# Mutating a nanobody against a bacterial DUF3224 protein

The starting design is a 117-residue nanobody modelled against the strands and nearby loops of a bacterial DUF3224 domain-containing protein.

Starting design: EVQLVESGGGLVQPGGSLRLSCAASGGTLSLHTVGWFRQAPGKEREFVAAIVFFYEVTAYADSVKGRFTISADNSKNTAYLQMNSLKPEDTAVYYCAKGYGDDFADWGQGTLVTVSS

Target: MSTSATGQFDTISWDEHPFGEANGGSKLARATVTNVFRGDIEGRGTLEYLMVYHDDESATFIGLEQVVGRLADREGSFVLQHSGTYRDSVATGTWTVVPGSGTGDLSGLTGEGSFEARHGQPATYTLRLTLD

The two are predicted to dock like this:
């Protein structure tokens, strides 16, 4: 059964530490981030990002986010794999539900999706999800 | 290169308020953390407040929590520090800095705040 989930999330904490530098002046950083999800997903995400800041004022990032909460009337948790970029004051990313990561009523959850974030606004997301 | 220019310092009585500005040119603040630091005569420079510009997530030193507010205006490429309930202990040169996370690489020249009766 495939379904669509849409909504917003707010970033409520961002704890970032540089850990390296690539040739050509790019910076490497990690961040521990907390997100609050609303809409079709209601819950809290704990996210670890790894980021490359490029010297043209863009960034590339990957991460894993454990989301704990509810998708409609199903309670549990799942892990989102993030991959994305920041460019021109917009962050965009793609999500994959890590297969086998679902717990509780979300056991067997799979899916793919995306998000978009702009300065000072909640991020918007869309997921296409498959249960069972 | 990014240049940071602080403004808004001055002389104020205890209990008063000041608003500092940190305007950036030559690059955007949007991917950066912007911090305010201060240095009193004879003391080491200390952290005051920071903002992760894109998400507007803030952090404060314990000594200023509840009295100071850091904010961001992306359209003006400017960060602000609103300082309320000022005390003589807040007297210092205030510096704006930017960087990635807690690694601040670019610094302004500073603006003097004097809290004195």
């Amino acid at each position: 059964m495939s379904t669509s989930a849409t909504g917003q999330f707010d970033t409520i904490s961002w704890d970032e530490h540089p850990f390296g530098e690539a040739n050509g002046g790019s910076k490497l950083a990690r961040a521990t981030v907390t997100n609050v999800f609303r809409g079709d997903i209601e819950g809290r995400g704990t996210l670890e990002y790894l980021m490359v800041y490029h010297d043209d004022e863009s960034a590339t990032f990957i991460g894993l986010e454990q989301v704990v909460g509810r998708l409609a009337d199903r309670e549990g948790s799942f892990v989102l794999q993030h991959s994305g970029t920041y460019r021109d004051s917009v962050a965009t990313g793609t999500w994959t539900v890590v297969p086998g990561s679902g717990t509780g009523d979300l056991s067997g959850l799979t899916g793919e999706g995306s998000f978009e974030a702009r300065h000072g606004q909640p991020a918007t997301y869309t997921l296409r999800l498959t249960l069972d | 290169e990014v240049q940071l220019v602080e403004s808004g310092g001055g002389l104020v009585q205890p209990g008063g308020s000041l608003r500092l500005s940190c305007a950036a040119s030559g690059g955007t603040l949007s991917l950066h953390t912007v911090g305010w630091f201060r240095q009193a005569p004879g003391k080491e420079r200390e952290f005051v407040a920071a903002i992760v510009f894109f998400y507007e997530v803030t952090a404060y030193a314990d000594s200023v929590k509840g009295r100071f507010t850091i904010s961001a205006d992306n359209s003006k490429n400017t960060a602000y520090l609103q300082m309320n309930s000022l005390k003589p202990e807040d007297t210092a040169v205030y510096y704006c800095a930017k960087g990635y996370g807690d690694d601040f690489a670019d610094w302004g020249q500073g603006t003097l705040v004097t809290v004195s009766s």

Numbering is sequential along each chain. Of the binder's three binding loops, CDR1 sits by target Glu57 and Tyr86, CDR2 reaches from target Trp14 to His119, and CDR3 lies by target Pro18 and Lys27. Every structure and outcome here is a computed prediction, not a laboratory measurement.

Each mutant is built on and compared with the current lead, the best design so far.

## Mutant 1

Q: Binder Gly27 grazes target Glu57, and binder Asp103 rests on target Pro18. Does Gly27→Asp + Asp103→Ser improve predicted binding?

A: No, a regression is predicted. Ser103 keeps the proline contact, but Asp27 puts a negative charge beside target Glu57, so repulsion is a likely cause. Binder Phe53 also stops packing against target His119, although binder Asp102 gains a backbone hydrogen bond to target Glu16.

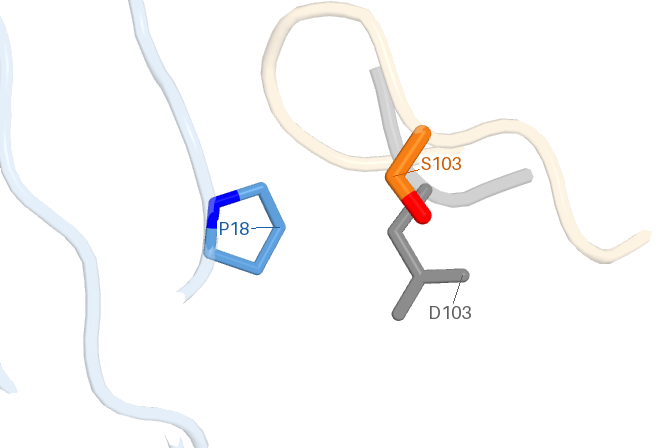
Asp103→Ser beside target Pro18, with the old side chain gray, the new one orange and the target blue. Only one of the repeated predictions is pictured each time, with dashes for its possible hydrogen bonds; the text goes by what most predictions agree on, which may be fewer bonds.

## Mutant 2

Q: Binder Phe53 lies against target His119 and hydrogen-bonds to it through the backbone, while binder Asp103 touches target Pro18. Is Phe53→Leu + Asp103→Ile predicted to bind more strongly than the current lead?

A: No, it is predicted to be far weaker. The binder cannot be placed reliably, so contacts cannot show whether losing the ring or the charge matters more.

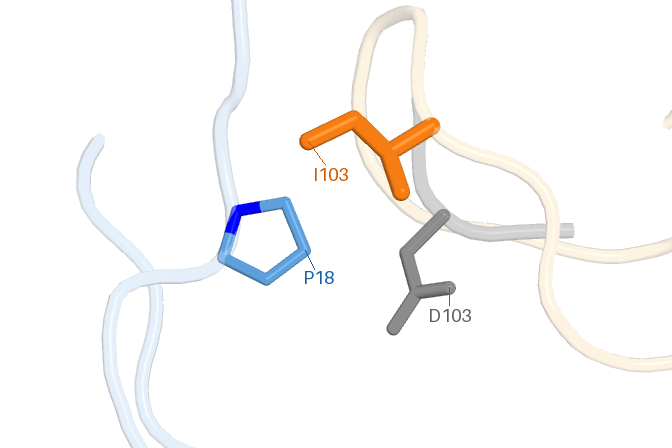
Asp103→Ile beside target Pro18.

## Mutant 3

Q: Binder Leu31 nestles among target Tyr53, Glu57, Ser58 and Tyr86, and binder Glu56 hydrogen-bonds to target His119. Does Leu31→Tyr + Glu56→Gly lose predicted affinity?

A: Yes, a large loss is predicted, and the binding position becomes uncertain. Tyrosine may fit the leucine's niche poorly, and glycine has no side chain to reach the histidine. Either could be responsible.

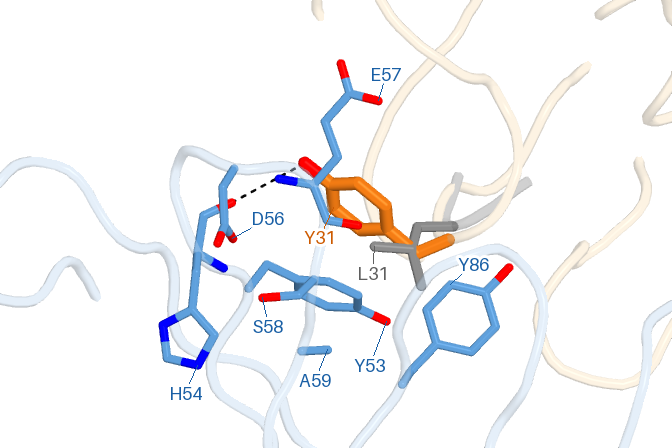
Leu31→Tyr among target Tyr53, Glu57, Ser58 and Tyr86.

## Mutant 4

Q: Binder Leu31 occupies that same niche, and binder Gly101 only brushes target Glu16. Is Leu31→Ile + Gly101→Leu expected to increase affinity?

A: No, a large decrease is expected. No dependable arrangement emerges to explain it. Isoleucine branches closer to the backbone and may fit badly, or CDR3 may need glycine's flexibility.

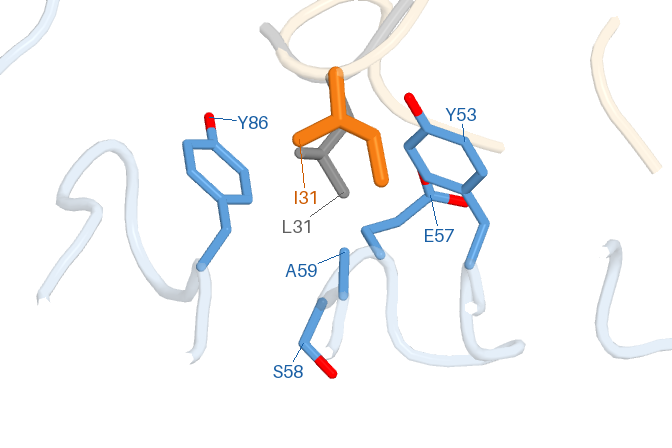
Leu31→Ile among target Tyr53, Glu57, Ser58 and Tyr86.

## Mutant 5

Q: Binder Ser30 hydrogen-bonds to target Tyr86, and binder Phe53 leans on target His119. After Ser30→Gly + Phe53→Ile, does predicted binding go down?

A: Yes, it goes down in the model. Gly30 loses the hydrogen bond, and Ile53 keeps its backbone bond to target His119 but not the packing. Binder Leu31 also loses target Glu57 and Ser58, and binder Phe54 its backbone bond to target Gly120. These losses probably outweigh a new hydrogen bond from binder Thr28 to target Glu57.

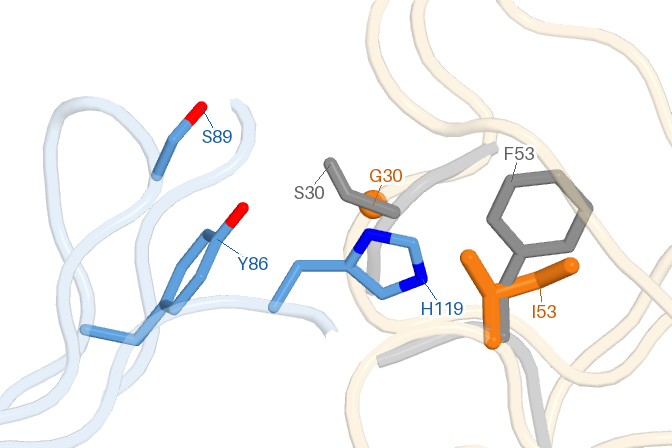
Ser30→Gly + Phe53→Ile near target Tyr86, Ser89 and His119.

## Mutant 6

Q: Binder Tyr55 touches target Thr11 and Trp14, while binder Val57 lies along target Ile12, Ser13 and Trp14. Does Tyr55→Phe + Val57→Ile improve predicted binding?

A: Yes, an improvement is predicted, and this becomes the current lead. Phe55 keeps the same partners without a hydroxyl, and Ile57 now covers target Thr11, Ile12 and Ser13. More hydrophobic side chains plausibly suit this strand, even though binder Leu31 loses target Ser58 and binder Phe54 loses target Ala91.

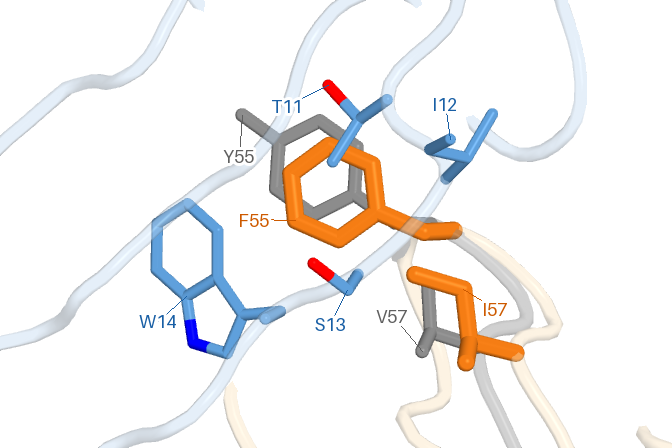
Tyr55→Phe + Val57→Ile along target Thr11 to Trp14.

## Mutant 7

Q: Binder Tyr100 rests against target Lys27 and Tyr53, while binder Ala105 makes no lasting contact. Is Tyr100→Leu + Ala105→Glu predicted to be a stronger binder than the current lead?

A: Yes, it is modelled as stronger, and both mutations carry forward. Leu100 keeps the old partners and adds target Glu16 and Pro18, while Glu105 forms a salt bridge with target Lys27. Better fit and charge pairing may both contribute.

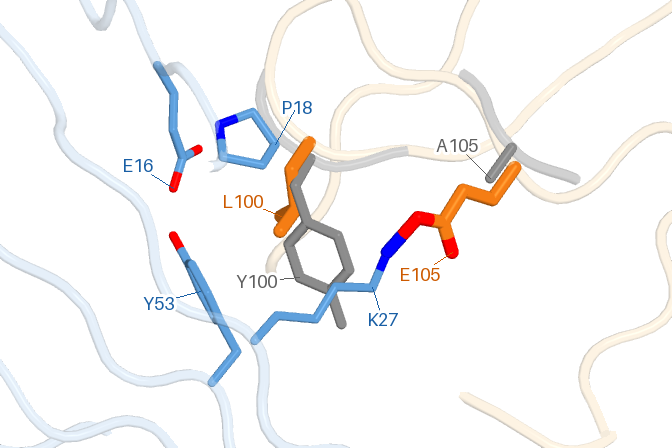
Tyr100→Leu + Ala105→Glu with target Glu16, Pro18, Lys27 and Tyr53.

## Mutant 8

Q: Binder Leu100 sits among target Glu16, Pro18, Lys27 and Tyr53, and binder Glu105 pairs with that lysine. Does Leu100→Ala + Glu105→Asp lose predicted affinity?

A: Yes, predicted affinity falls sharply. Asp105 preserves the salt bridge, but Ala100 no longer reaches target Lys27 or Tyr53, and binder Asp103 leaves target Pro18. Lost packing therefore seems a likelier cause than the shorter acid.

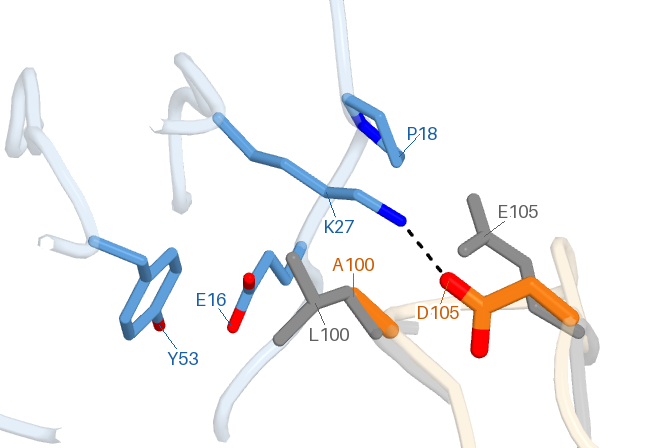
Leu100→Ala + Glu105→Asp with target Glu16, Pro18, Lys27 and Tyr53.

## Mutant 9

Q: Binder Phe54 fits against target Tyr86, Ala117, Arg118 and His119, while binder Asp102 skims target Glu16. Is Phe54→Tyr + Asp102→Lys expected to increase affinity?

A: No, a decrease is expected. Tyr54 gains hydrogen bonds to target Ala117 and His119, but loses packing against target Ala117 and Arg118 and the backbone bond to target Gly120. Binder Glu56 also loses packing on that loop. Lys102 remains peripheral, so the added hydroxyl may be the greater disturbance.

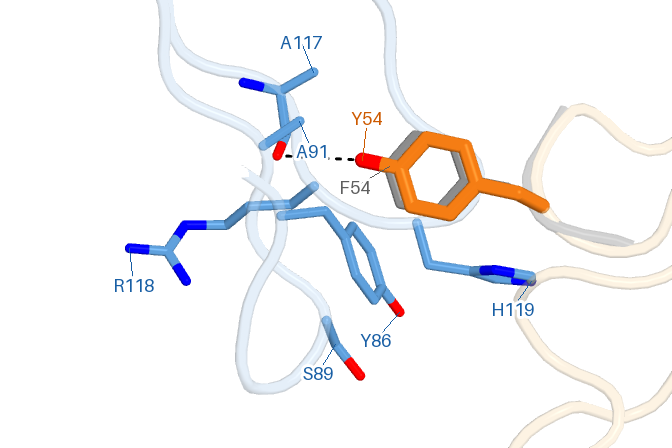
Phe54→Tyr among target Tyr86, Ala117, Arg118 and His119.

## Mutant 10

Q: Binder Phe54 occupies that same site, and binder Glu56 touches target His119 and Gly120, hydrogen-bonding to the histidine. After Phe54→Met + Glu56→His, does predicted binding go down?

A: Yes, it drops steeply in the model. Met54 retains the phenylalanine's contacts, but His56 keeps only target Gly120, and binder Phe53 loses its backbone bond to target His119. A looser hold on that histidine is the likely cause, though methionine may contribute.

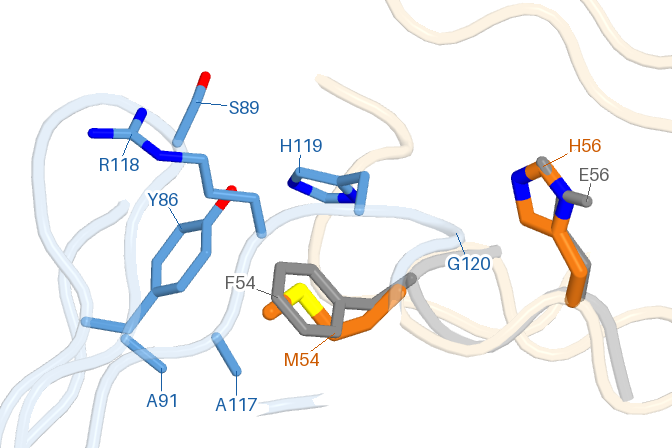
Phe54→Met + Glu56→His near target Tyr86 and Ala117 to Gly120.

## Mutant 11

Q: Binder Thr28 touches target Glu57 and bonds to it through the backbone, while binder Ser30 now only grazes target Tyr86. Does Thr28→Ser + Ser30→Asp improve predicted binding?

A: Yes, the prediction improves, making this the current lead. Ser28 gives up the packing but keeps the backbone bond. Asp30 lies against target Tyr86 and hydrogen-bonds to both it and target His119. This bridge plausibly explains the gain, although neither mutation is tested alone.

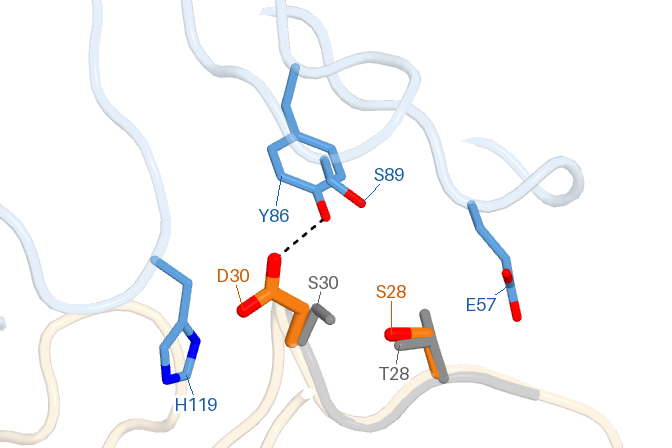
Thr28→Ser + Ser30→Asp near target Glu57, Tyr86, Ser89 and His119.

## Mutant 12

Q: Binder Gly27 and Gly101 lightly touch target Glu57 and Glu16, respectively. Is Gly27→Asp + Gly101→Tyr predicted to bind more strongly than the current lead?

A: No, it is predicted to be weaker. Tyr101 covers target Asp15, Glu16 and His17 and hydrogen-bonds to the aspartate, but binder Leu100 loses target Lys27. Asp27 again sits near target Glu57, supporting the repulsion suspected in mutant 1.

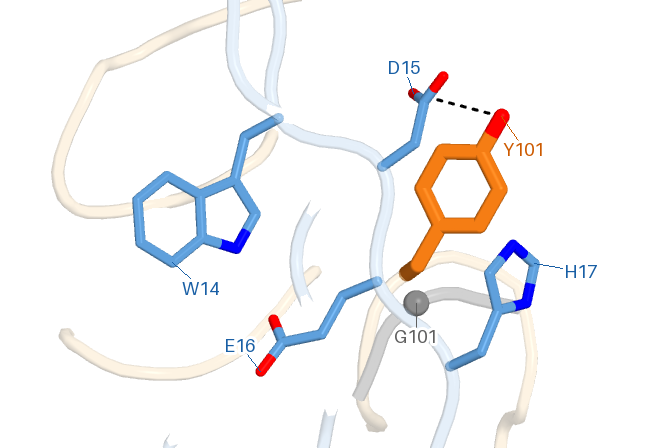
Gly101→Tyr along target Trp14 to His17.

## Mutant 13

Q: Binder Ile57 covers target Thr11, Ile12 and Ser13, and binder Gly101 scarcely meets target Glu16. Does Ile57→Ala + Gly101→Lys lose predicted affinity?

A: Yes, the computed loss is large. Lys101 forms a salt bridge with target Asp15, but Ala57 has no stable contact, and binder Leu100 again loses target Lys27. The new charge pair apparently cannot replace the packing, and a large residue at binder position 101 may displace its neighbor.

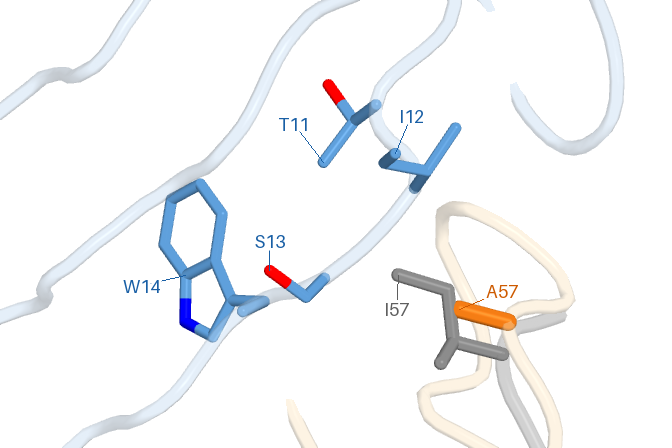
Ile57→Ala along target Thr11 to Trp14.

## Mutant 14

Q: Binder Leu31 touches target Tyr53 and Tyr86, and binder Phe54 meets target Tyr86 and Ala117 to Gly120. Is Leu31→His + Phe54→Tyr expected to increase affinity?

A: No, a large decrease is expected. Yet His31 hydrogen-bonds to the backbone of target Glu57, Tyr54 to those of target Ser89 and Ala117, and binder Asp30 gains a bond to target Ser89. The contacts do not explain the fall. Burying polar groups may cost more than these bonds repay.

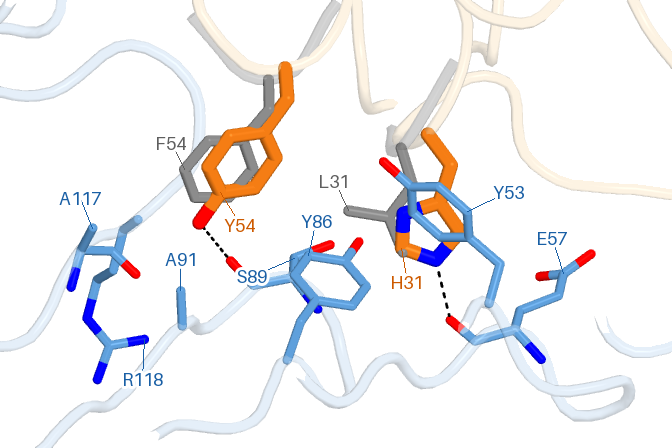
Leu31→His + Phe54→Tyr among target Tyr53, Glu57, Tyr86, Ser89 and Ala117.

## Mutant 15

Q: Binder Asp30 bridges target Tyr86 and His119, and binder Leu100 contacts target Glu16, Pro18, Lys27 and Tyr53. After Asp30→Tyr + Leu100→Trp, does predicted binding go down?

A: Yes, modelled binding drops greatly, with no trustworthy placement from which to read contacts. The bulky rings may crowd their sites, and the bridging carboxylate is gone.

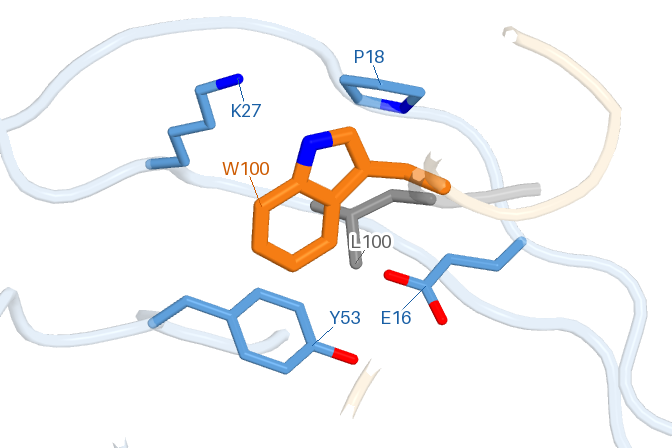
Leu100→Trp with target Glu16, Pro18, Lys27 and Tyr53.

## What this target wants

The best design is mutant 11, predicted to bind far better than the start. It carries Thr28→Ser + Ser30→Asp + Tyr55→Phe + Val57→Ile + Tyr100→Leu + Ala105→Glu, and its interface is modelled with confidence.

Final design: EVQLVESGGGLVQPGGSLRLSCAASGGSLDLHTVGWFRQAPGKEREFVAAIVFFFEITAYADSVKGRFTISADNSKNTAYLQMNSLKPEDTAVYYCAKGLGDDFEDWGQGTLVTVSS

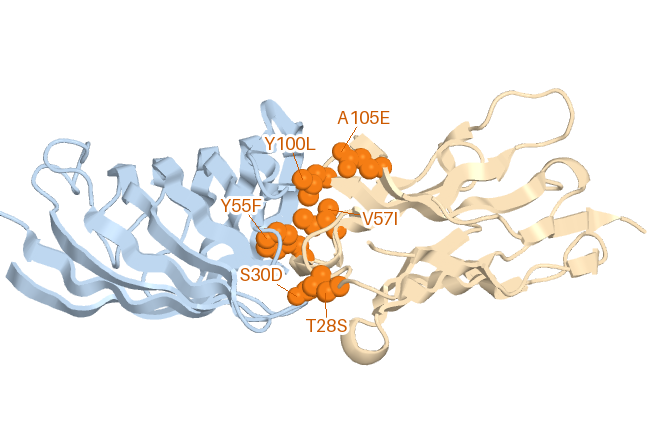
The final complex, with the target pale blue, the binder pale orange and side chains that differ from the start as orange spheres.

Because mutations come in pairs, preferences at single positions are inferences. The predictions favor well-fitted hydrophobic side chains: binder Leu31 against target Tyr53 and Tyr86, binder Phe53 and Phe54 around target His119, binder Phe55 and Ile57 along target Thr11 to Trp14, and binder Leu100 among target Pro18, Lys27 and Tyr53.

They also favor acids with specific partners: binder Asp30 with target Tyr86 and His119, binder Glu56 with that same histidine, and binder Glu105 with target Lys27.

In the binder, they disfavor an acid at 27, polar rings at 31 or 54, alanine at 57 or 100, bulky rings at 30 or 100, and large replacements for Gly101. Extra hydrogen bonds or salt bridges do not reliably help when existing packing is given up.